# Interface edits in an antibody Fv designed against isochorismatase

The target was isochorismatase from Pseudoalteromonas, of which the sequence used may be a single domain.

Target sequence: MSKLNETEIKKQLSDLMPFHQGEIHDSDNLIALGLDSMSILKLLNQWRSRGADVSFSALVEEPTLAAWKNKLLS

The site was mostly helical, with a few loop residues, and the binder was an antibody Fv.

Starting design: VH: EVHLQQSGPELVKPGASVKMSCKTSGYTFTYYVMHWMKQSHGKSLEWIGGILPLYGATTYNQKFKVRATLTVGRSSSTAYMDLRSLTSEDSAVYYCVRLDYEDPEDGDVWGAGTTVTVSS VL: DIVLTQSPGSLTVSLGQRATISCRASESVDFYGLNYLHWYQQKPGQSPKLLIYRASNLSFGIPARFNGSGSGTDFALTINPVEADDVATYFCQQSLQSTLTFGGGTKLEIK

Co-folded model of the target and the binder:
Amino acid sequence: MSKLNETEIKKQLSDLMPFHQGEIHDSDNLIALGLDSMSILKLLNQWRSRGADVSFSALVEEPTLAAWKNKLLS
Amino acid sequence: EVHLQQSGPELVKPGASVKMSCKTSGYTFTYYVMHWMKQSHGKSLEWIGGILPLYGATTYNQKFKVRATLTVGRSSSTAYMDLRSLTSEDSAVYYCVRLDYEDPEDGDVWGAGTTVTVSS
Amino acid sequence: DIVLTQSPGSLTVSLGQRATISCRASESVDFYGLNYLHWYQQKPGQSPKLLIYRASNLSFGIPARFNGSGSGTDFALTINPVEADDVATYFCQQSLQSTLTFGGGTKLEIK
């Protein structure tokens, strides 16, 4: 059973932000980089299907890779 | 429980604007996207756009982007849609919707709709 | 935009029979193994009601006689057995893309 990891999270984010170029940094505001709310919901659904226990409100409250890694990978 | 209270019907002339409201209760308004849908009589639904109240972040259907503006009043937990330059093709029922793909146990929550009639 | 084509446009069945409604998407609605195709029921004068989310999951309070199936571009809603309360129009809807789109609808009638 493969656990979710940072490389996979970054790939999923990149797939949903086709106009963003370059690396996604831990402190970047993902909404400001172009990740829309429906994309966040798709990520949340996929992550929950793999056992993650995180809410939509938790993700949008702190929309950074750092915050999301803490909620997903701990 | 979650409730979406939409403003009453509008009868307007071509070229006018309408601003309709959707007052929410029973959930944390700022954390969930509010969507707006159009349904002409006897037809399917068209998505107009969505707004995340926490940041005011909007996504619009390109078809409506020039004429529709989504806003929120966070302190009143109310979403608004302003639709401009109305024609007879805008005569429809307009719904506000909280789509809840996050929590399937609650399902979607739909307002009862605001009927807009554009007559010359 | 993803175009959803429903068939048939209308369907007449006897009580207790099986009804099947199809929805075809112009491009896949899959995201990492989840299919973002949903089914709604709408009775005259009412708001739409979610029946099935992500292809095959029953929404809260929806009876098990409603069943969703399919993946990728081809989906179906099956109602078995059809009951009088099922007279309505049924829509598929996709949320894979930010621009949400709906199928044209299928009216279910009972003879």

Heavy- and light-chain residues carry the prefixes H: and L:, target residues carry none, and numbering is sequential along each chain. All structures and binding effects described here were predicted by computation, and none was measured.

At the start, the heavy chain covered a largely nonpolar surface that included Ile31, Met38, Leu41, Phe56, Val60 and Pro63. The light chain met Leu16 and a more polar group that included Asp15, Lys42, Asn45 and Gln46. Each variant was made from the best design so far, called the parent, and compared with it.

Variant 1. H:Tyr31 to Ile, H:Tyr32 to Arg, H:Leu52 to Gly and H:Leu54 to Tyr gave a predicted poorer binder than the parent. In CDR-H1, both new residues packed against Phe56 and H:Ile31 also reached Val60, but the hydrogen bond to Glu61 was lost. In CDR-H2, both edited positions left Val60, and H:Tyr55 lost Pro63 and its hydrogen bonds to the target backbone. The loosening of CDR-H2 probably outweighed the new packing.

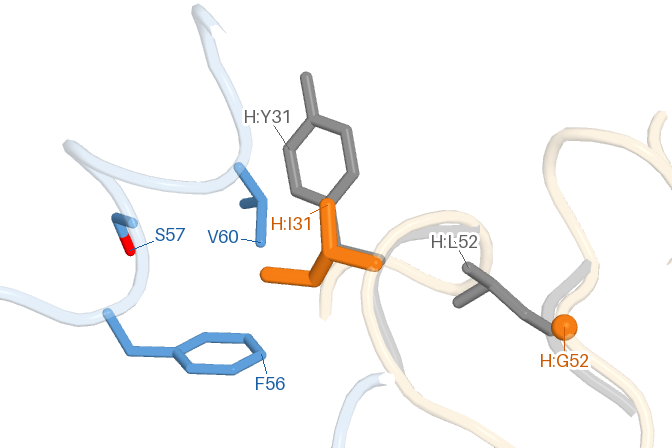
H:Tyr31 to Ile and H:Leu52 to Gly near Phe56, Ser57 and Val60, with the parent laid onto the new pose, old side chains gray, new ones orange and target residues blue. In every panel, a dashed line is a polar contact in that particular model; some don't hold up in repeat predictions, and the text doesn't count them.

Variant 2. Relative to the parent, H:Asp100 to Arg, H:Glu105 to Gly and H:Asp108 to Glu were predicted to leave complex formation unaffected. None of these CDR-H3 positions had steadily touched the target, and H:Arg100 only grazed Leu41, which may explain why the shift in charge was tolerated. The parent was kept.

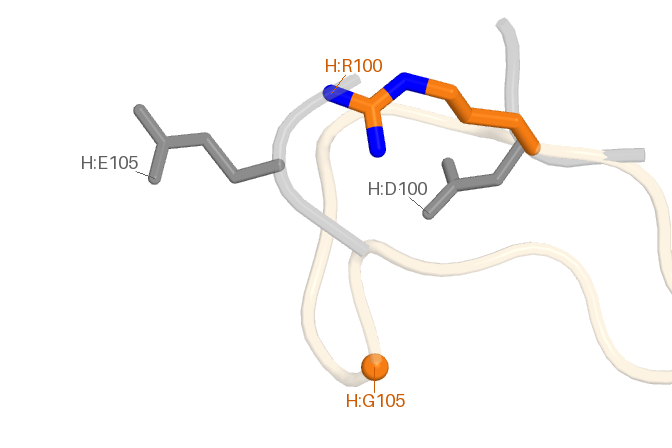
H:Asp100 to Arg and H:Glu105 to Gly, with no target residue close enough to draw.

Variant 3. With H:Val33 to Gly, the binder was expected to bind more tightly. This CDR-H1 valine had only brushed Ser37 and Phe56, and glycine stayed marginally in touch with Ser37. Nearby, H:Leu52 gained packing against Ile31 and Phe56, and H:Tyr31 against Glu61, although H:Glu102 lost Phe56 and L:Arg54 lost its hydrogen bond to Asn45. A purely nonpolar side chain may have been a poor neighbor for the Ser37 hydroxyl. The edit was carried forward.

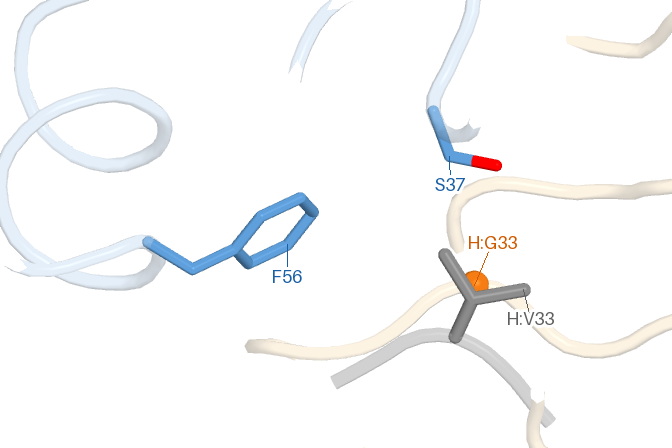
H:Val33 to Gly beside Ser37 and Phe56.

Variant 4. Against the target, H:Tyr55 to Val, L:Phe31 to Tyr and L:Tyr32 to Trp made for an essentially unchanged binder in the prediction. Valine gave up the tyrosine's contacts with Val60 and Pro63 and scarcely reached Ile31. In CDR-L1, L:Tyr31 left Leu16 but took over the hydrogen bond to Asp15, while L:Trp32 lay against Glu8, Lys11 and Gln12. Light-chain gains may have offset heavy-chain losses. The edits were not retained.

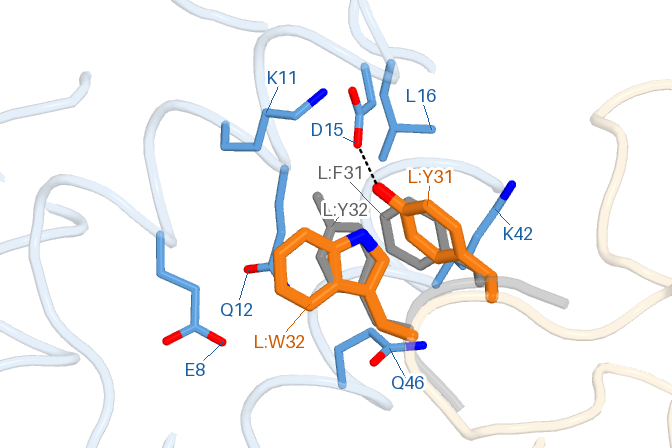
L:Phe31 to Tyr and L:Tyr32 to Trp among Glu8, Lys11, Gln12, Asp15, Leu16, Lys42 and Gln46.

Variant 5. H:Tyr32 to Val gave a binder predicted to be on par with the parent. Both side chains only skimmed Phe56, suggesting that the ring contributed little. H:Glu102 regained its contacts with Phe56, while H:Leu52 lost Ile31 and Phe56. The parent remained in place.

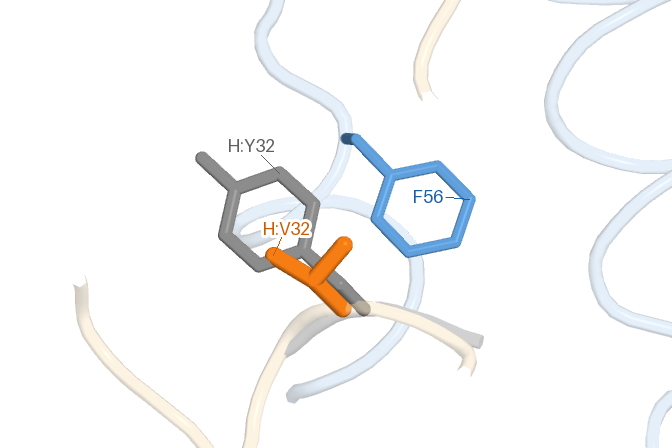
H:Tyr32 to Val next to Phe56.

Variant 6. Relative to the parent, H:Tyr55 to Asp, L:Leu34 to Trp and L:Ser95 to Arg were predicted to strongly disfavor complex formation. In the parent, H:Tyr55 had covered Ile31, Val60 and Pro63, L:Leu34 had rested on Asn45, and the backbone of L:Ser95 in CDR-L3 had hydrogen-bonded to Lys42. The variant could not be placed reliably, so its contacts were unknown. A carboxylate on a nonpolar patch and an arginine near Lys42 were both plausible liabilities.

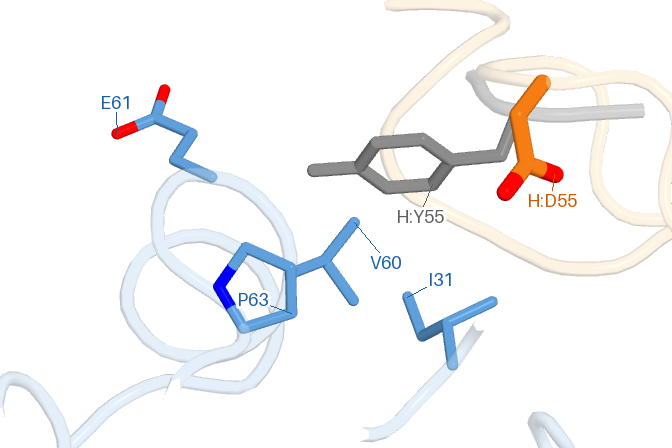
H:Tyr55 to Asp near Ile31, Val60, Glu61 and Pro63, with the variant laid onto the parent's pose.

Variant 7. With L:Tyr32 to Thr, the binder was expected to bind less tightly. The tyrosine had packed against Gln12 and Gln46 and hydrogen-bonded to Asp15, whereas threonine kept only Gln46. Threonine also carries a hydroxyl, but it probably sat too close to the backbone to span the gap to Asp15.

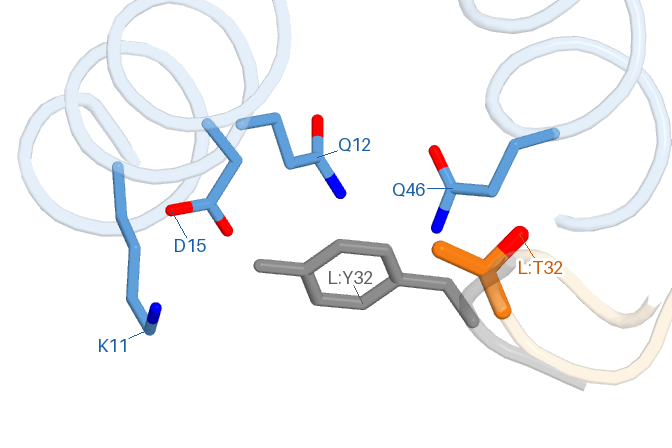
L:Tyr32 to Thr with Lys11, Gln12, Asp15 and Gln46.

Variant 8. H:Leu52 to Ile, H:Leu54 to Tyr, L:Tyr36 to Ile and L:Ser95 to Trp made for a predicted worse binder against the target. H:Ile52 touched Ser37 in place of Ile31, Phe56 and Val60, and H:Tyr54 lost Val60. L:Ile36 lacked the tyrosine's packing and hydrogen bond at Lys42. L:Trp95 spread across Met38, Leu41, Lys42 and Asn45, but this added surface apparently did not make up for the losses.

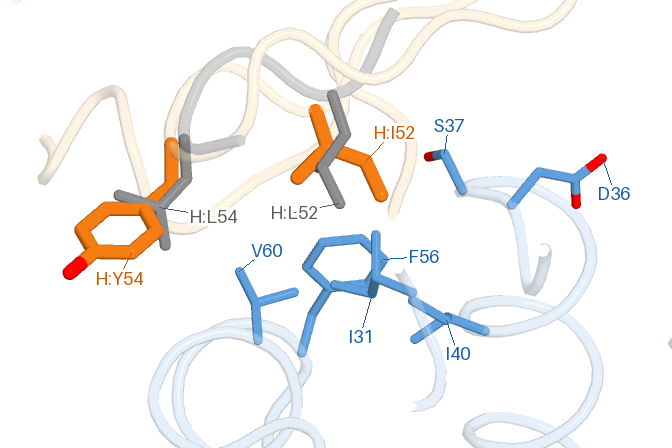
H:Leu52 to Ile and H:Leu54 to Tyr near Ile31, Asp36, Ser37, Ile40, Phe56 and Val60.

Variant 9. H:Leu52 to Arg gave a predicted poorer binder than the parent. Arginine lay against Asp36 instead of the nonpolar cluster of Ile31, Phe56 and Val60, and both H:Leu54 and H:Tyr55 lost Val60. CDR-H1 gained contacts, including a backbone hydrogen bond from H:Gly33 to Ser37. Taken with the glycine and isoleucine variants, this suggested that both the shape and the nonpolar character of leucine helped to seat CDR-H2.

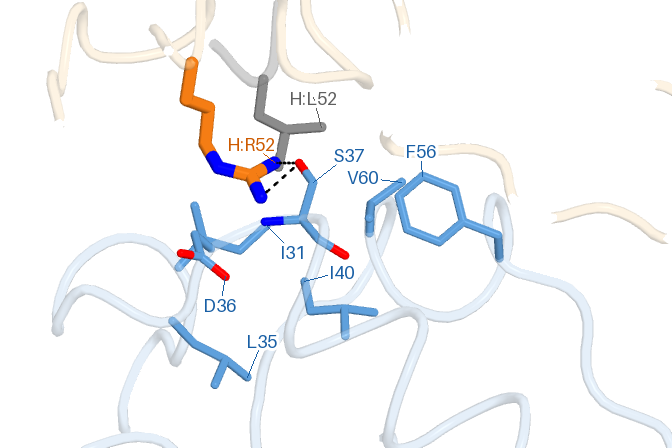
H:Leu52 to Arg among Ile31, Leu35, Asp36, Ser37, Ile40, Phe56 and Val60.

Variant 10. Relative to the parent, L:Tyr32 to Phe, L:Leu34 to Ile and L:Ser95 to Lys were predicted to disfavor complex formation. L:Phe32 packed against Lys11, Gln12 and Asp15 but had no hydroxyl for the hydrogen bond. L:Ile34 contacted Gln46 instead of Asn45, and L:Lys95 kept the backbone bond to Lys42. The missing hydroxyl or the positive charge near Lys42 may have contributed, but neither was tested alone.

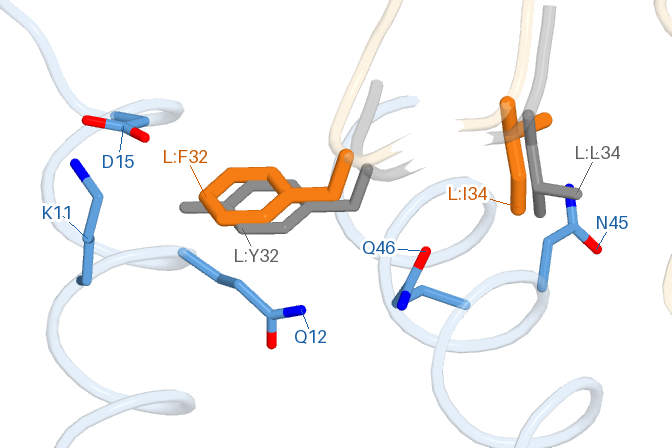
L:Tyr32 to Phe and L:Leu34 to Ile with Lys11, Gln12, Asp15, Asn45 and Gln46.

Variant 11. With H:Tyr55 to Trp, the binder was expected to bind more tightly. Tryptophan kept the packing against Ile31 and Pro63 and the hydrogen bond to the Val60 backbone, although neither it nor H:Leu54 now packed against Val60. The contacts alone did not explain the gain. The larger indole may have covered the nonpolar patch more fully while still donating a hydrogen bond. This variant became the parent.

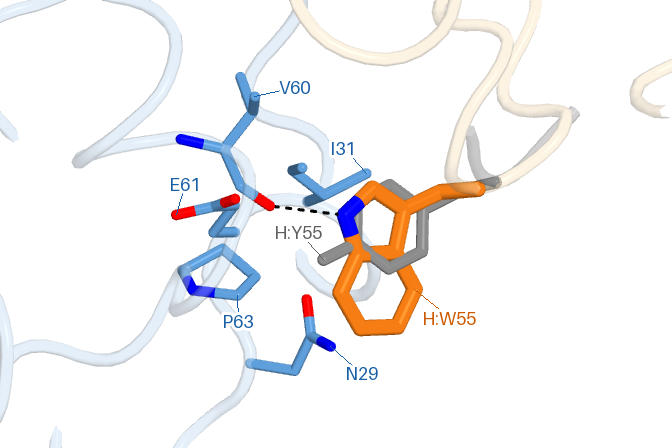
H:Tyr55 to Trp beside Asn29, Ile31, Val60, Glu61 and Pro63.

Variant 12. Against the target, H:Tyr32 to His made for a binder computed to be about unchanged. Histidine, like tyrosine and valine before it, only grazed Phe56, and no other contact shifted. The position again appeared tolerant, and tyrosine was kept.

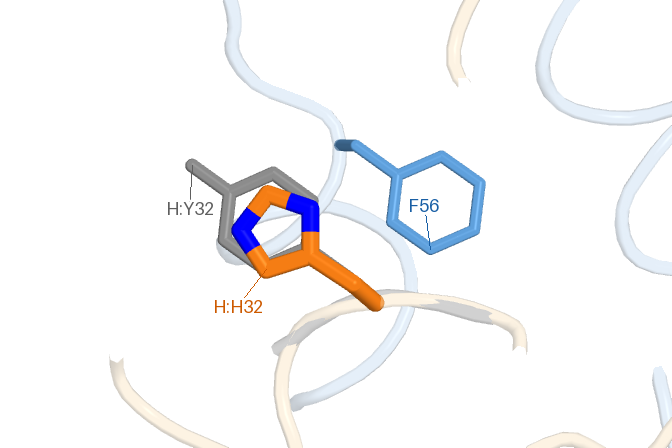
H:Tyr32 to His next to Phe56.

Variant 13. H:Tyr31 to Leu, H:Trp55 to Tyr and H:Gly107 to Ala gave a binder predicted to be roughly level with the parent. H:Leu31 still lay against Ser57 and Glu61 but could not hydrogen-bond to the latter. H:Tyr55 recovered its packing against Val60, and H:Ala107 in CDR-H3 made no steady contact. Because tryptophan had been favored as a single edit, the other changes may have masked its removal. None of the edits was adopted.

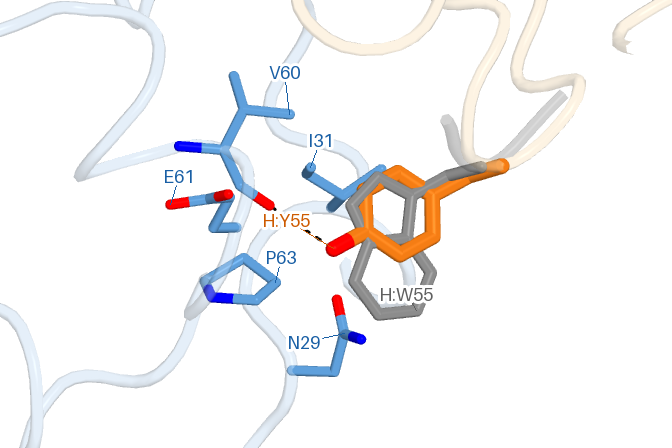
H:Trp55 to Tyr beside Asn29, Ile31, Val60, Glu61 and Pro63.

Variant 14. Relative to the parent, H:Ala57 to Ile, L:Leu34 to Phe and L:Arg54 to Phe were predicted to disfavor complex formation. H:Ile57 in CDR-H2 made firmer contact with Ile31, L:Phe34 added Ser49 to Asn45 and Gln46, and L:Phe54 in CDR-L2 stayed against Asn45. Elsewhere, H:His35 lost a hydrogen bond to Ser37, and H:Leu52 exchanged Ile31 and Ser37 for Val60. These mixed changes gave no clear cause for the decline.

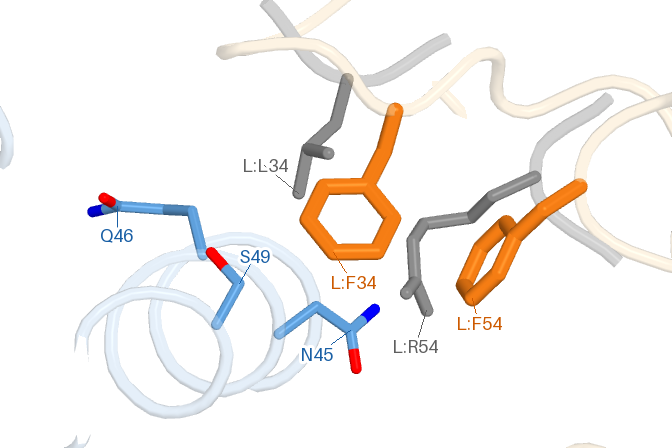
L:Leu34 to Phe and L:Arg54 to Phe near Asn45, Gln46 and Ser49.

Variant 15. With H:Tyr101 to Glu, the binder was expected to bind about as tightly as before. The CDR-H3 tyrosine had rested on Met38, whereas glutamate found no steady partner. H:Leu52 and H:Leu54 returned to Val60 and H:Tyr32 met Phe56, possibly balancing that loss and reduced light-chain packing at Asn45. The parent was kept.

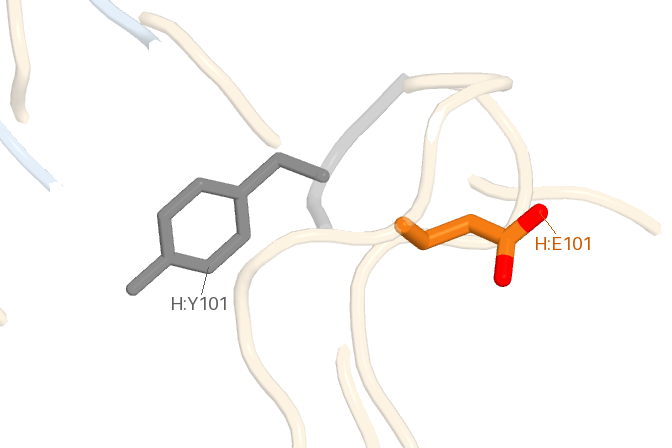
H:Tyr101 to Glu, with the parent laid onto the new pose and no target residue close enough to draw.

Variant 16. H:Gly33 to Thr, H:Tyr101 to Glu, L:Leu34 to Phe and L:Leu96 to Asp made for a predicted better binder against the target. H:Thr33, similar to valine in shape but polar, hydrogen-bonded to Ser37. L:Asp96 in CDR-L3 kept the backbone bond to Lys42 and added a salt bridge to it. H:Glu101 packed against Phe56 rather than Met38, and L:Phe34 held Asn45 while trading Gln46 for Ser49. The new polar pairings were plausible sources of the gain, although neither was isolated. All four edits were carried forward.

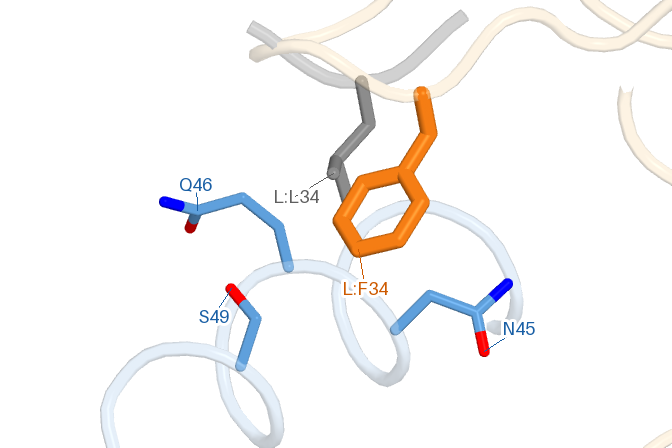
L:Leu34 to Phe near Asn45, Gln46 and Ser49.

Variant 17. L:Thr99 to Pro gave a binder predicted to be on par with the parent. Neither residue at this CDR-L3 position steadily touched the target. Neighboring L:Ser98 lost its hydrogen bond to Asp36, and H:Glu102 exchanged a bond to the Ser57 backbone for packing against Leu44, at no evident net cost. The parent stood.

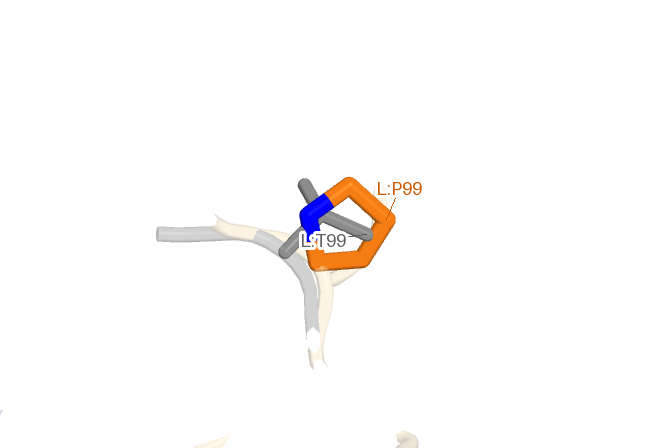
L:Thr99 to Pro, with no target residue close enough to draw.

Variant 18. Relative to the parent, H:Glu102 to Asp, L:Arg54 to Thr and L:Thr99 to Pro were predicted to favor complex formation. H:Asp102 in CDR-H3 lost Ser55 but kept the packing against Phe56 and the hydrogen bonds to the Phe56 and Ser57 backbone, and added one to the Ser57 side chain. L:Thr54 gave up a faint contact with Asn45, and L:Pro99 stayed clear of the target. The shorter carboxylate may have fitted better, although removal of the arginine could also have contributed. All three edits were retained.

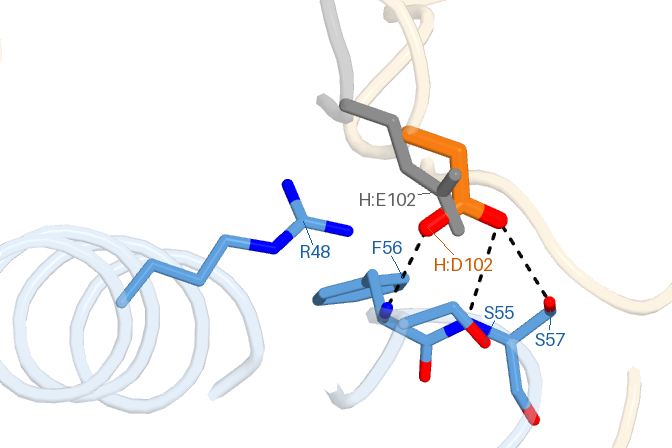
H:Glu102 to Asp with Arg48, Ser55, Phe56 and Ser57.

Variant 18 was the best design overall. Its interface was modelled with confidence, and it was predicted to be a far better binder than the starting design. It differed from the start at H:Thr33, H:Trp55, H:Glu101, H:Asp102, L:Phe34, L:Thr54, L:Asp96 and L:Pro99.

Final design: VH: EVHLQQSGPELVKPGASVKMSCKTSGYTFTYYTMHWMKQSHGKSLEWIGGILPLWGATTYNQKFKVRATLTVGRSSSTAYMDLRSLTSEDSAVYYCVRLDEDDPEDGDVWGAGTTVTVSS VL: DIVLTQSPGSLTVSLGQRATISCRASESVDFYGFNYLHWYQQKPGQSPKLLIYTASNLSFGIPARFNGSGSGTDFALTINPVEADDVATYFCQQSDQSPLTFGGGTKLEIK

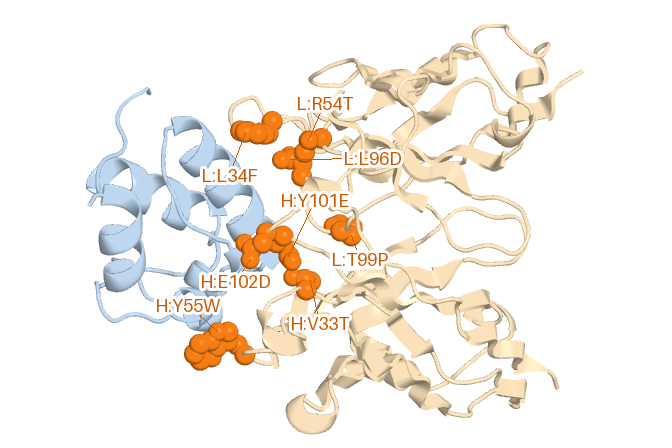
The whole final complex, with the target pale blue, the binder pale orange and the side chains that differ from the start as orange spheres.

On the nonpolar part of the site, the predictions favored H:Leu52 against Val60 and a large aromatic hydrogen-bond donor, H:Trp55, over Ile31 and Pro63. Around polar groups they favored combinations that supplied matching partners: a small hydroxyl (H:Thr33) for Ser37, a short carboxylate (H:Asp102) for Ser57 and the Phe56 backbone, and another (L:Asp96) for Lys42. The aromatic rings of L:Phe31, L:Tyr32, L:Phe34 and L:Tyr36 covered the helical surface from Lys42 to Ser49. L:Tyr32 was preferred to threonine, although its bond to Asp15 was absent from the final model. H:Tyr32 and the CDR-H3 positions without steady contacts appeared tolerant.

The predictions disfavored arginine in place of H:Leu52 and the nonpolar H:Val33 beside Ser37. Less certainly, because these edits came only in groups, they disfavored an acid in place of H:Tyr55, tyrosine in place of H:Leu54, and bulky or positive replacements for L:Ser95 near Lys42.